Mutants of a minibinder against a Streptomyces DUF2771 protein

The starting design was a helical minibinder of 93 residues that rested mainly its third helix against the target, a DUF2771 domain-containing protein from Streptomyces sp. AJS327. Binding was never measured, and all structures and outcomes below are computed predictions.

Target sequence: MRTATAVGAVSLGLLALSACDKPTPVSTVTVGSDSASVEAACYDDGGTVLTLSKSKESQQELRDCLEKDGGKLTASTTDKVRVGVEPGTADSGWLLFVDGAPLEAPTKKSYRSFDAKELLERTDPTSGQSLPKKEATISVVQADGTKIEGVWNVTLKNDDA

Starting binder sequence: PDAEEVLRPHERELRRMQRAFERAPRGVPSDEDERVLEEVLRDTRAAAANPDDEDDRQINALLYVLMMHFLLGDYGATVITIRRLIRKYREAN

On binder helix 3, Y64 lay against target A105, P106 and G145 and hydrogen bonded to the G145 backbone. V65 met target E104, M67 met T146, H69 met P102 and F70 met K54. Binder M68, L71 and L72 gathered around target L52, with M68 also reaching F97 and P102. From helix 2, E34 and E38 formed salt bridges with target K54. All mutations were in the binder, and each mutant was made from the running best, initially this design.

Given Y64S+V65K, the mutant was expected to bind far more weakly than the running best. No reliable pose emerged. Serine lacks the ring and reach with which Y64 covered target A105, P106 and G145, and any attraction between the new lysine and target E104 apparently did not compensate.

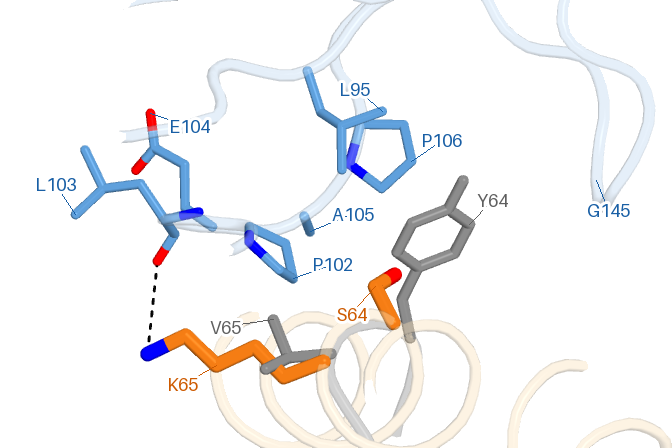
Y64S+V65K near target E104, A105, P106 and G145, with old side chains gray, new ones orange and target residues blue. Throughout, dashed lines are the polar contacts of just the one model drawn; the discussion ignores those that don't recur across predictions.

The mutant carrying E38D+R45T+M68L underperformed the running best in predicted binding. The shorter D38 lost the salt bridge to target K54, and T45 gave up a marginal contact with G145. L68 kept target F97 and P102 but no longer reached L52, while binder V65 shifted from E104 to A105. The lost charge pair and thinner nonpolar packing may both have contributed.

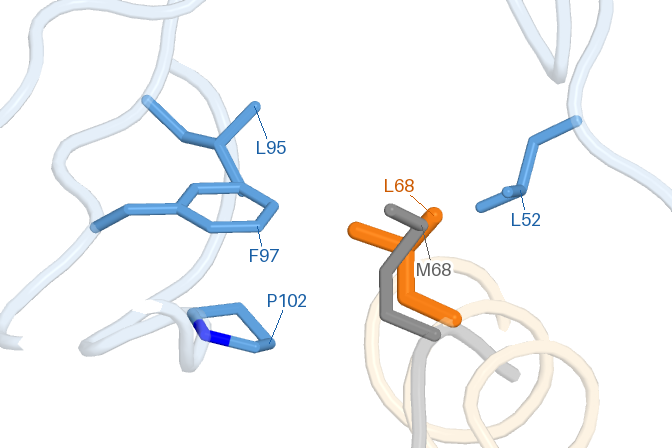
M68L beside target L52, F97 and P102.

With E34A+F70Y, the modelled association deteriorated sharply. The binder could not be placed with confidence. Both original residues had engaged target K54: alanine removed a salt bridge, and tyrosine added a hydroxyl to the ring that had rested on the lysine. Their effects could not be separated.

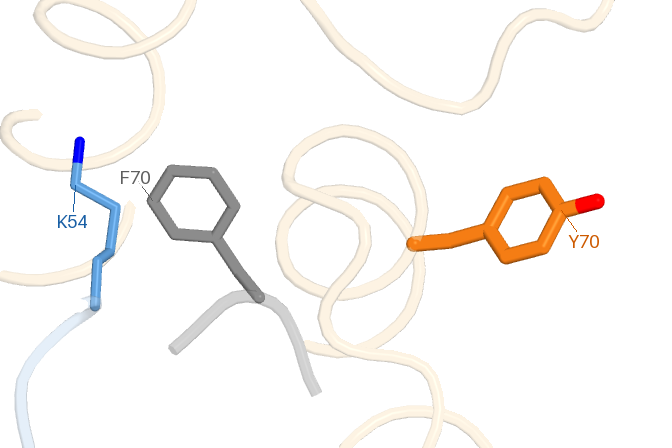
F70Y, laid onto the earlier pose, beside target K54.

In silico, the affinity of N60S+Y64L+M68H fell far below that of the running best. Its pose was uncertain. Binder N60 had made no lasting contact, so the other mutations were likelier causes. Leucine could not supply the tyrosine's hydrogen bond to target G145, and histidine brought a polar ring to the nonpolar patch of L52, F97 and P102.

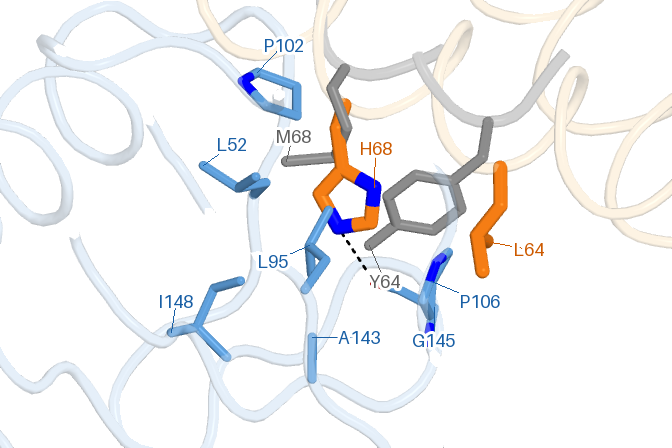
M68H and Y64L near target L52, P102, P106 and G145.

The complex bearing R45A+L72E was predicted to be much looser than that of the running best. No dependable arrangement was found. Binder R45 had only grazed target G145, whereas L72 had packed on L52, where a carboxylate would probably be a poor substitute for a hydrocarbon side chain.

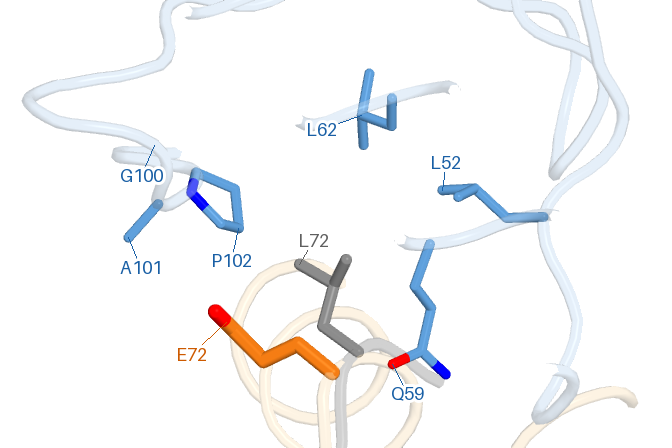
L72E near target L52, Q59 and L62.

Given R45I+F70L+L72T, binding was expected to fall well short of the running best. The binder again had no settled position. Besides altering the peripheral R45, the mutations removed the ring lying on target K54 and put a smaller, more polar residue next to target L52, plausibly weakening adjacent contacts together.

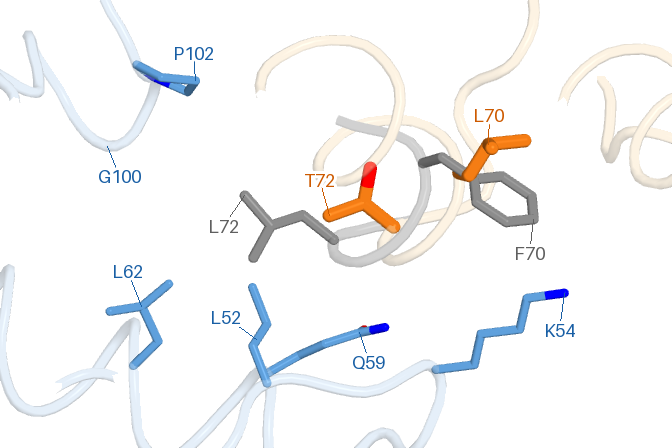
L72T and F70L near target L52, K54 and L62.

The Y64K+V65A+L71A mutant greatly underperformed the running best in the model. It yielded no trustworthy complex. Binder L71 had packed on target L52 and S53, with a backbone hydrogen bond to Q59. Trimming it and V65 to alanine while exchanging the Y64 ring for a charged chain probably stripped packing from both ends of the binding face.

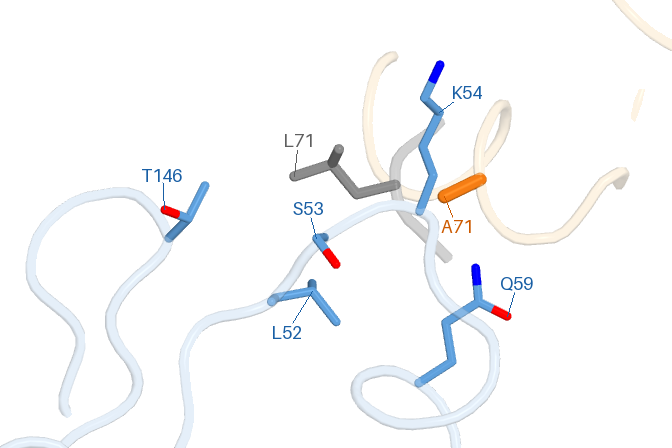
L71A, laid onto the earlier pose, near target L52, S53 and Q59.

With M68V+L71G, the predicted association worsened greatly. No convincing pose remained. Valine is shorter than methionine and glycine has no side chain, so much of the cover over target L52 was presumably lost. Both residues also favor helices less than those they replaced.

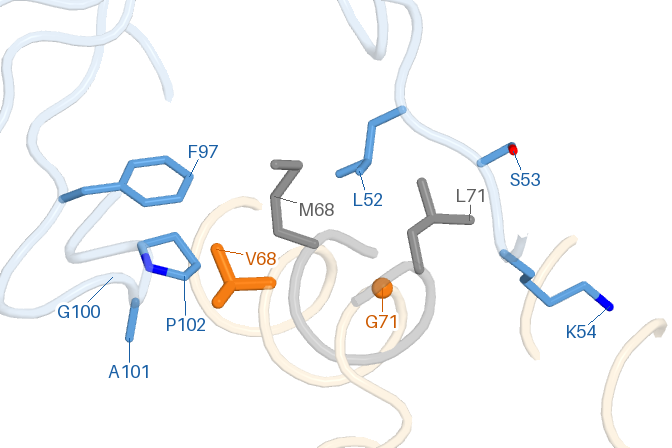
L71G and M68V, laid onto the earlier pose, near target L52, S53 and F97.

The computed affinity of Y64W+L71K declined steeply relative to the running best. Its placement was unresolved. Tryptophan kept position 64 aromatic but was bulkier and lacked the hydroxyl suited to the target G145 backbone. Lysine at 71 brought a charge near target L52 and K54. Either could have disrupted the fit.

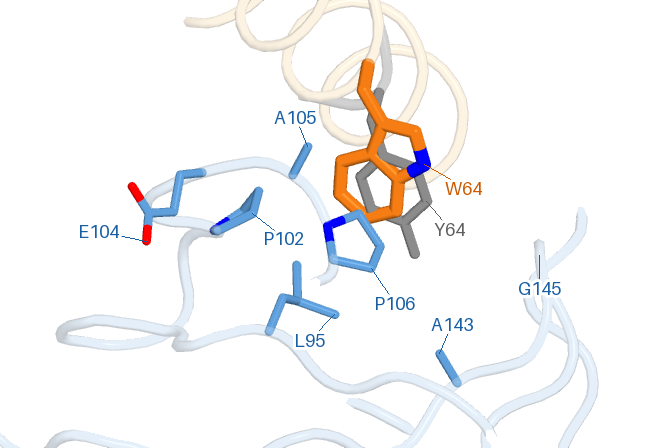
Y64W near target A105, P106 and G145.

The complex bearing E38R+L71Y was likely far looser than that of the running best, according to the model. No pose could be relied on. Arginine replaced an acidic partner of target K54 with a like charge, and tyrosine may have been too large for the space that L71 filled against target L52 and S53.

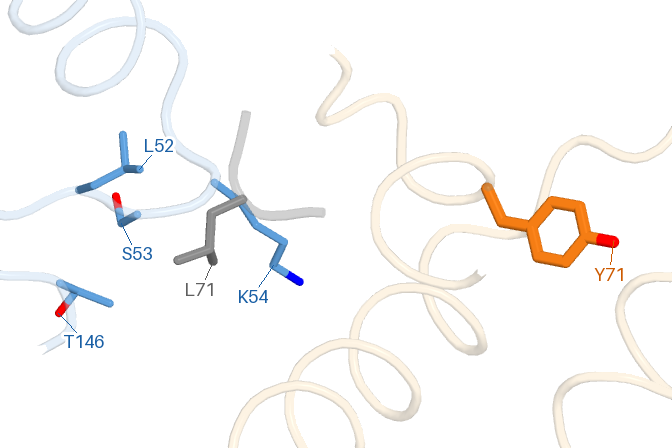
L71Y, laid onto the earlier pose, near target L52, S53 and K54.

Given V36I+M67K+V79I, the mutant was expected to surpass the running best, and it was carried forward. Binder positions 36 and 79 made no steady target contact before or after, and K67 lost the methionine's packing on target T146. These contacts did not explain the gain, although the larger isoleucines may have improved packing within the binder.

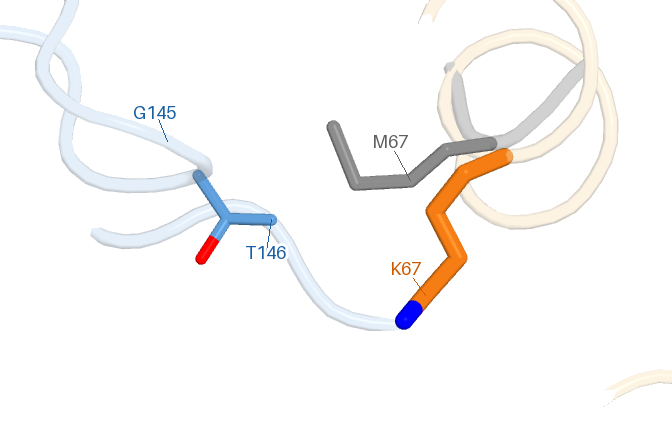
M67K beside target G145 and T146.

The mutant carrying E34R+M68L fared much worse than the new running best in predicted binding. It had no well-defined pose. Arginine turned the salt bridge with target K54 into a potential repulsion, and leucine replaced the methionine lying on target L52. An earlier M68L mutant had retained a pose, which cast suspicion on the charge reversal, though the backgrounds differed.

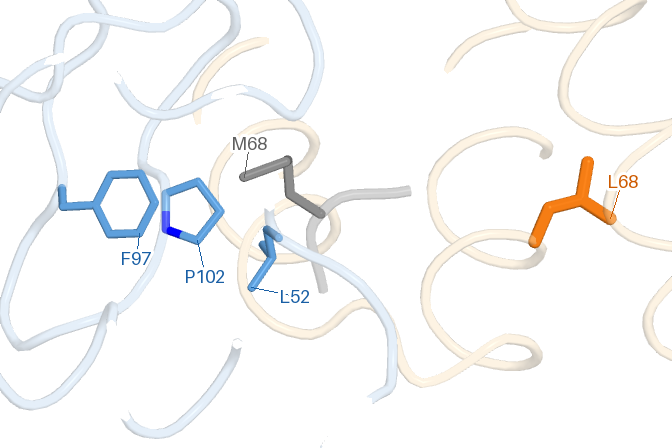
M68L, laid onto the earlier pose, near target L52, F97 and P102.

With L71N+L72I, the modelled association deteriorated markedly. N71 kept the contacts with target L52, S53 and Q59 and added a hydrogen bond to the L52 backbone, but lost the packing on T146 that L71 made in the running best. I72 still met L52, and target A105 passed from binder Y64 to V65. The new hydrogen bond may not have repaid the cost of burying an amide where leucine had been.

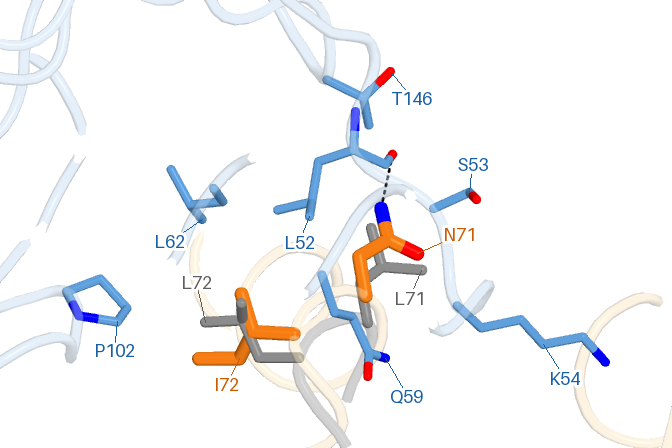
L71N+L72I near target L52, S53, Q59 and T146.

In silico, the affinity of E34D+A61V+V65M dropped far below that of the running best. No clear binding mode was obtained. Aspartate preserved the charge facing target K54 but shortened its reach, while the larger residues at 61 and 65 may have crowded target A105 and E104.

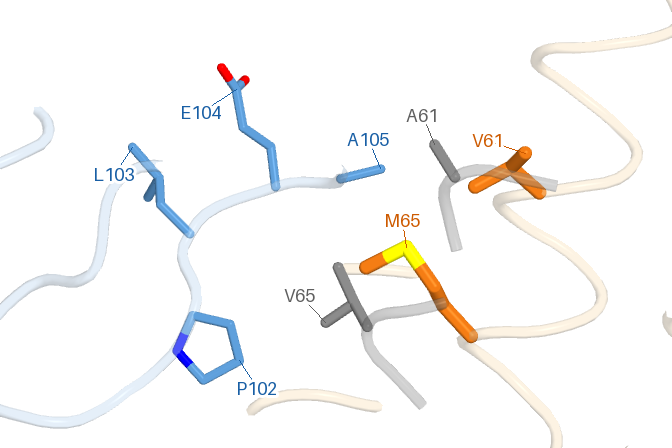
V65M and A61V, laid onto the earlier pose, near target E104 and A105.

The complex bearing A20R+A49P was predicted to be tighter, and this mutant became the running best. Neither position made steady contact with the target, before or after. Elsewhere, the binder loop after helix 1 engaged: the G27 backbone hydrogen bonded to target Q59, and V28 packed on S55 and K56. The effect was presumably indirect, perhaps through a stiffer or slightly repositioned scaffold.

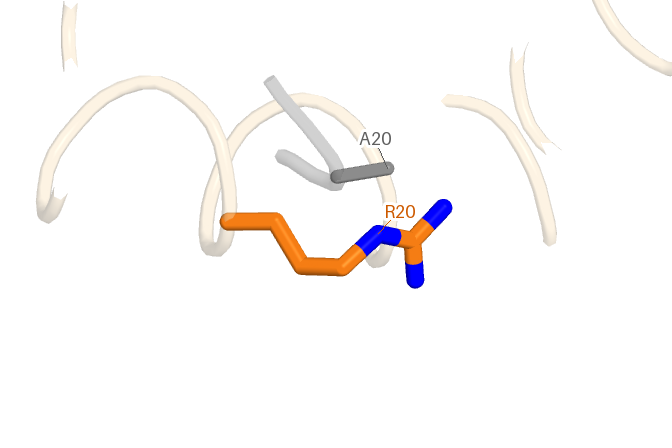
A20R, with the old binder laid onto the new pose and no target residue close enough to draw.

Given E34Q+L72D, the mutant was expected to bind far less well than the running best. Q34 still packed on target K54 but could not form the salt bridge. D72 gained a salt bridge with target R63 while losing the leucine's packing on L52 and its backbone hydrogen bonds to Q59 and R63. The new charge pair apparently did not offset these losses.

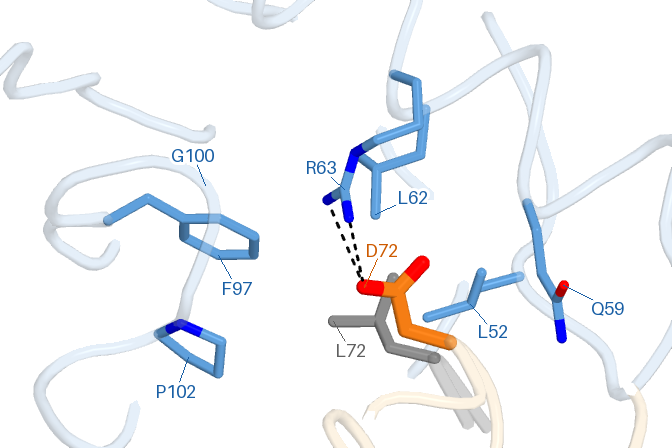
L72D near target L52, Q59, L62 and R63.

The mutant carrying E13L+H69S greatly outperformed the running best in predicted binding and replaced it. Binder position 13 remained off the interface, and S69 only brushed target P102, on which histidine had packed. Binder F21 now met target P125, R26 packed on R63, and the P29 backbone hydrogen bonded to K54, although V28 left S55. The smaller serine may have let the binder settle closer, but neither mutation was tested alone.

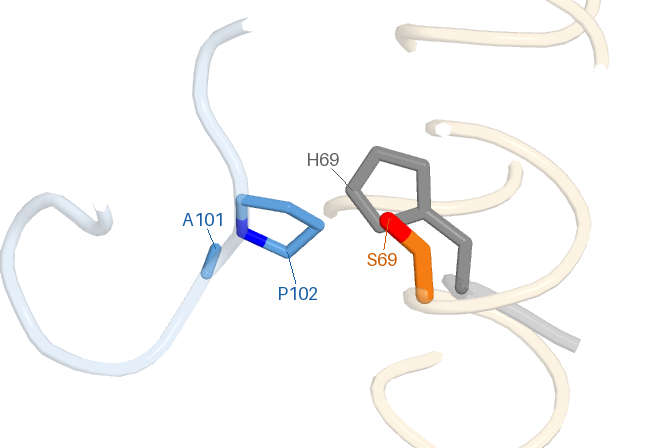
H69S beside target A101 and P102.

With F70M+L71P+L72D, the predicted association weakened severely. No credible pose was left. Binder F70 had by then only skimmed target K54, but L71 packed on L52, S53 and K54, and L72 on L52, L62 and R63. Proline probably distorted the helix end that hydrogen bonded to target Q59 and R63, while aspartate removed nonpolar bulk.

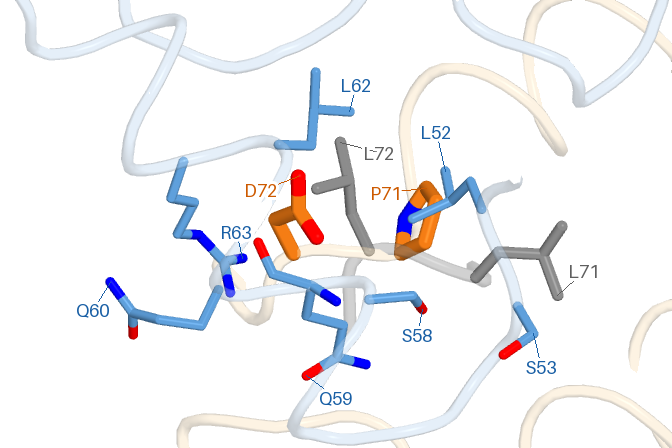
L72D and L71P, laid onto the earlier pose, near target L52, Q59, L62 and R63.

The best design overall combined V36I+M67K+V79I, A20R+A49P and E13L+H69S. It was predicted to bind far better than the starting design, with a confidently modelled interface.

Final binder sequence: PDAEEVLRPHERLLRRMQRRFERAPRGVPSDEDERILEEVLRDTRAAAPNPDDEDDRQINALLYVLKMSFLLGDYGATIITIRRLIRKYREAN

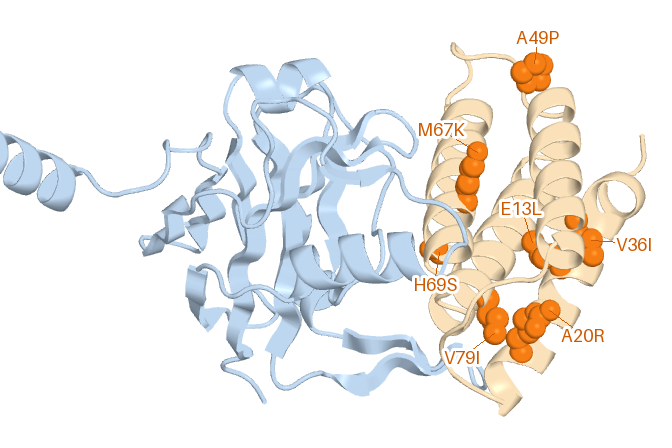
The final complex, with the target pale blue, the binder pale orange and side chains that differ from the start as orange spheres.

The predictions favored a nonpolar cluster of binder M68, L71 and L72 around target L52, with backbone hydrogen bonds from that helix end to Q59 and R63. They also favored tyrosine at 64, covering target L95, A105 and P106 and bonding to G145, and a compact valine at 65 against P102 and E104. Target K54 was best served by nearby acidic side chains; in the final complex, binder D31 made the salt bridge and E34 packed alongside. At the edges, the binder loop from R26 to P29 met target K54, K56, Q59 and R63, while F21, I79, I80 and R83 gathered at target P125.

The predictions argued against polar, charged or undersized residues in the leucine and methionine cluster, against replacing Y64, and against positive charges at binder positions 34 and 38. Lysine at 67 and serine at 69 were accommodated, and the modelled gains came from mutants that left the central contacts in place and altered their surroundings. Because every mutant combined mutations, these preferences remained inferences for any single position.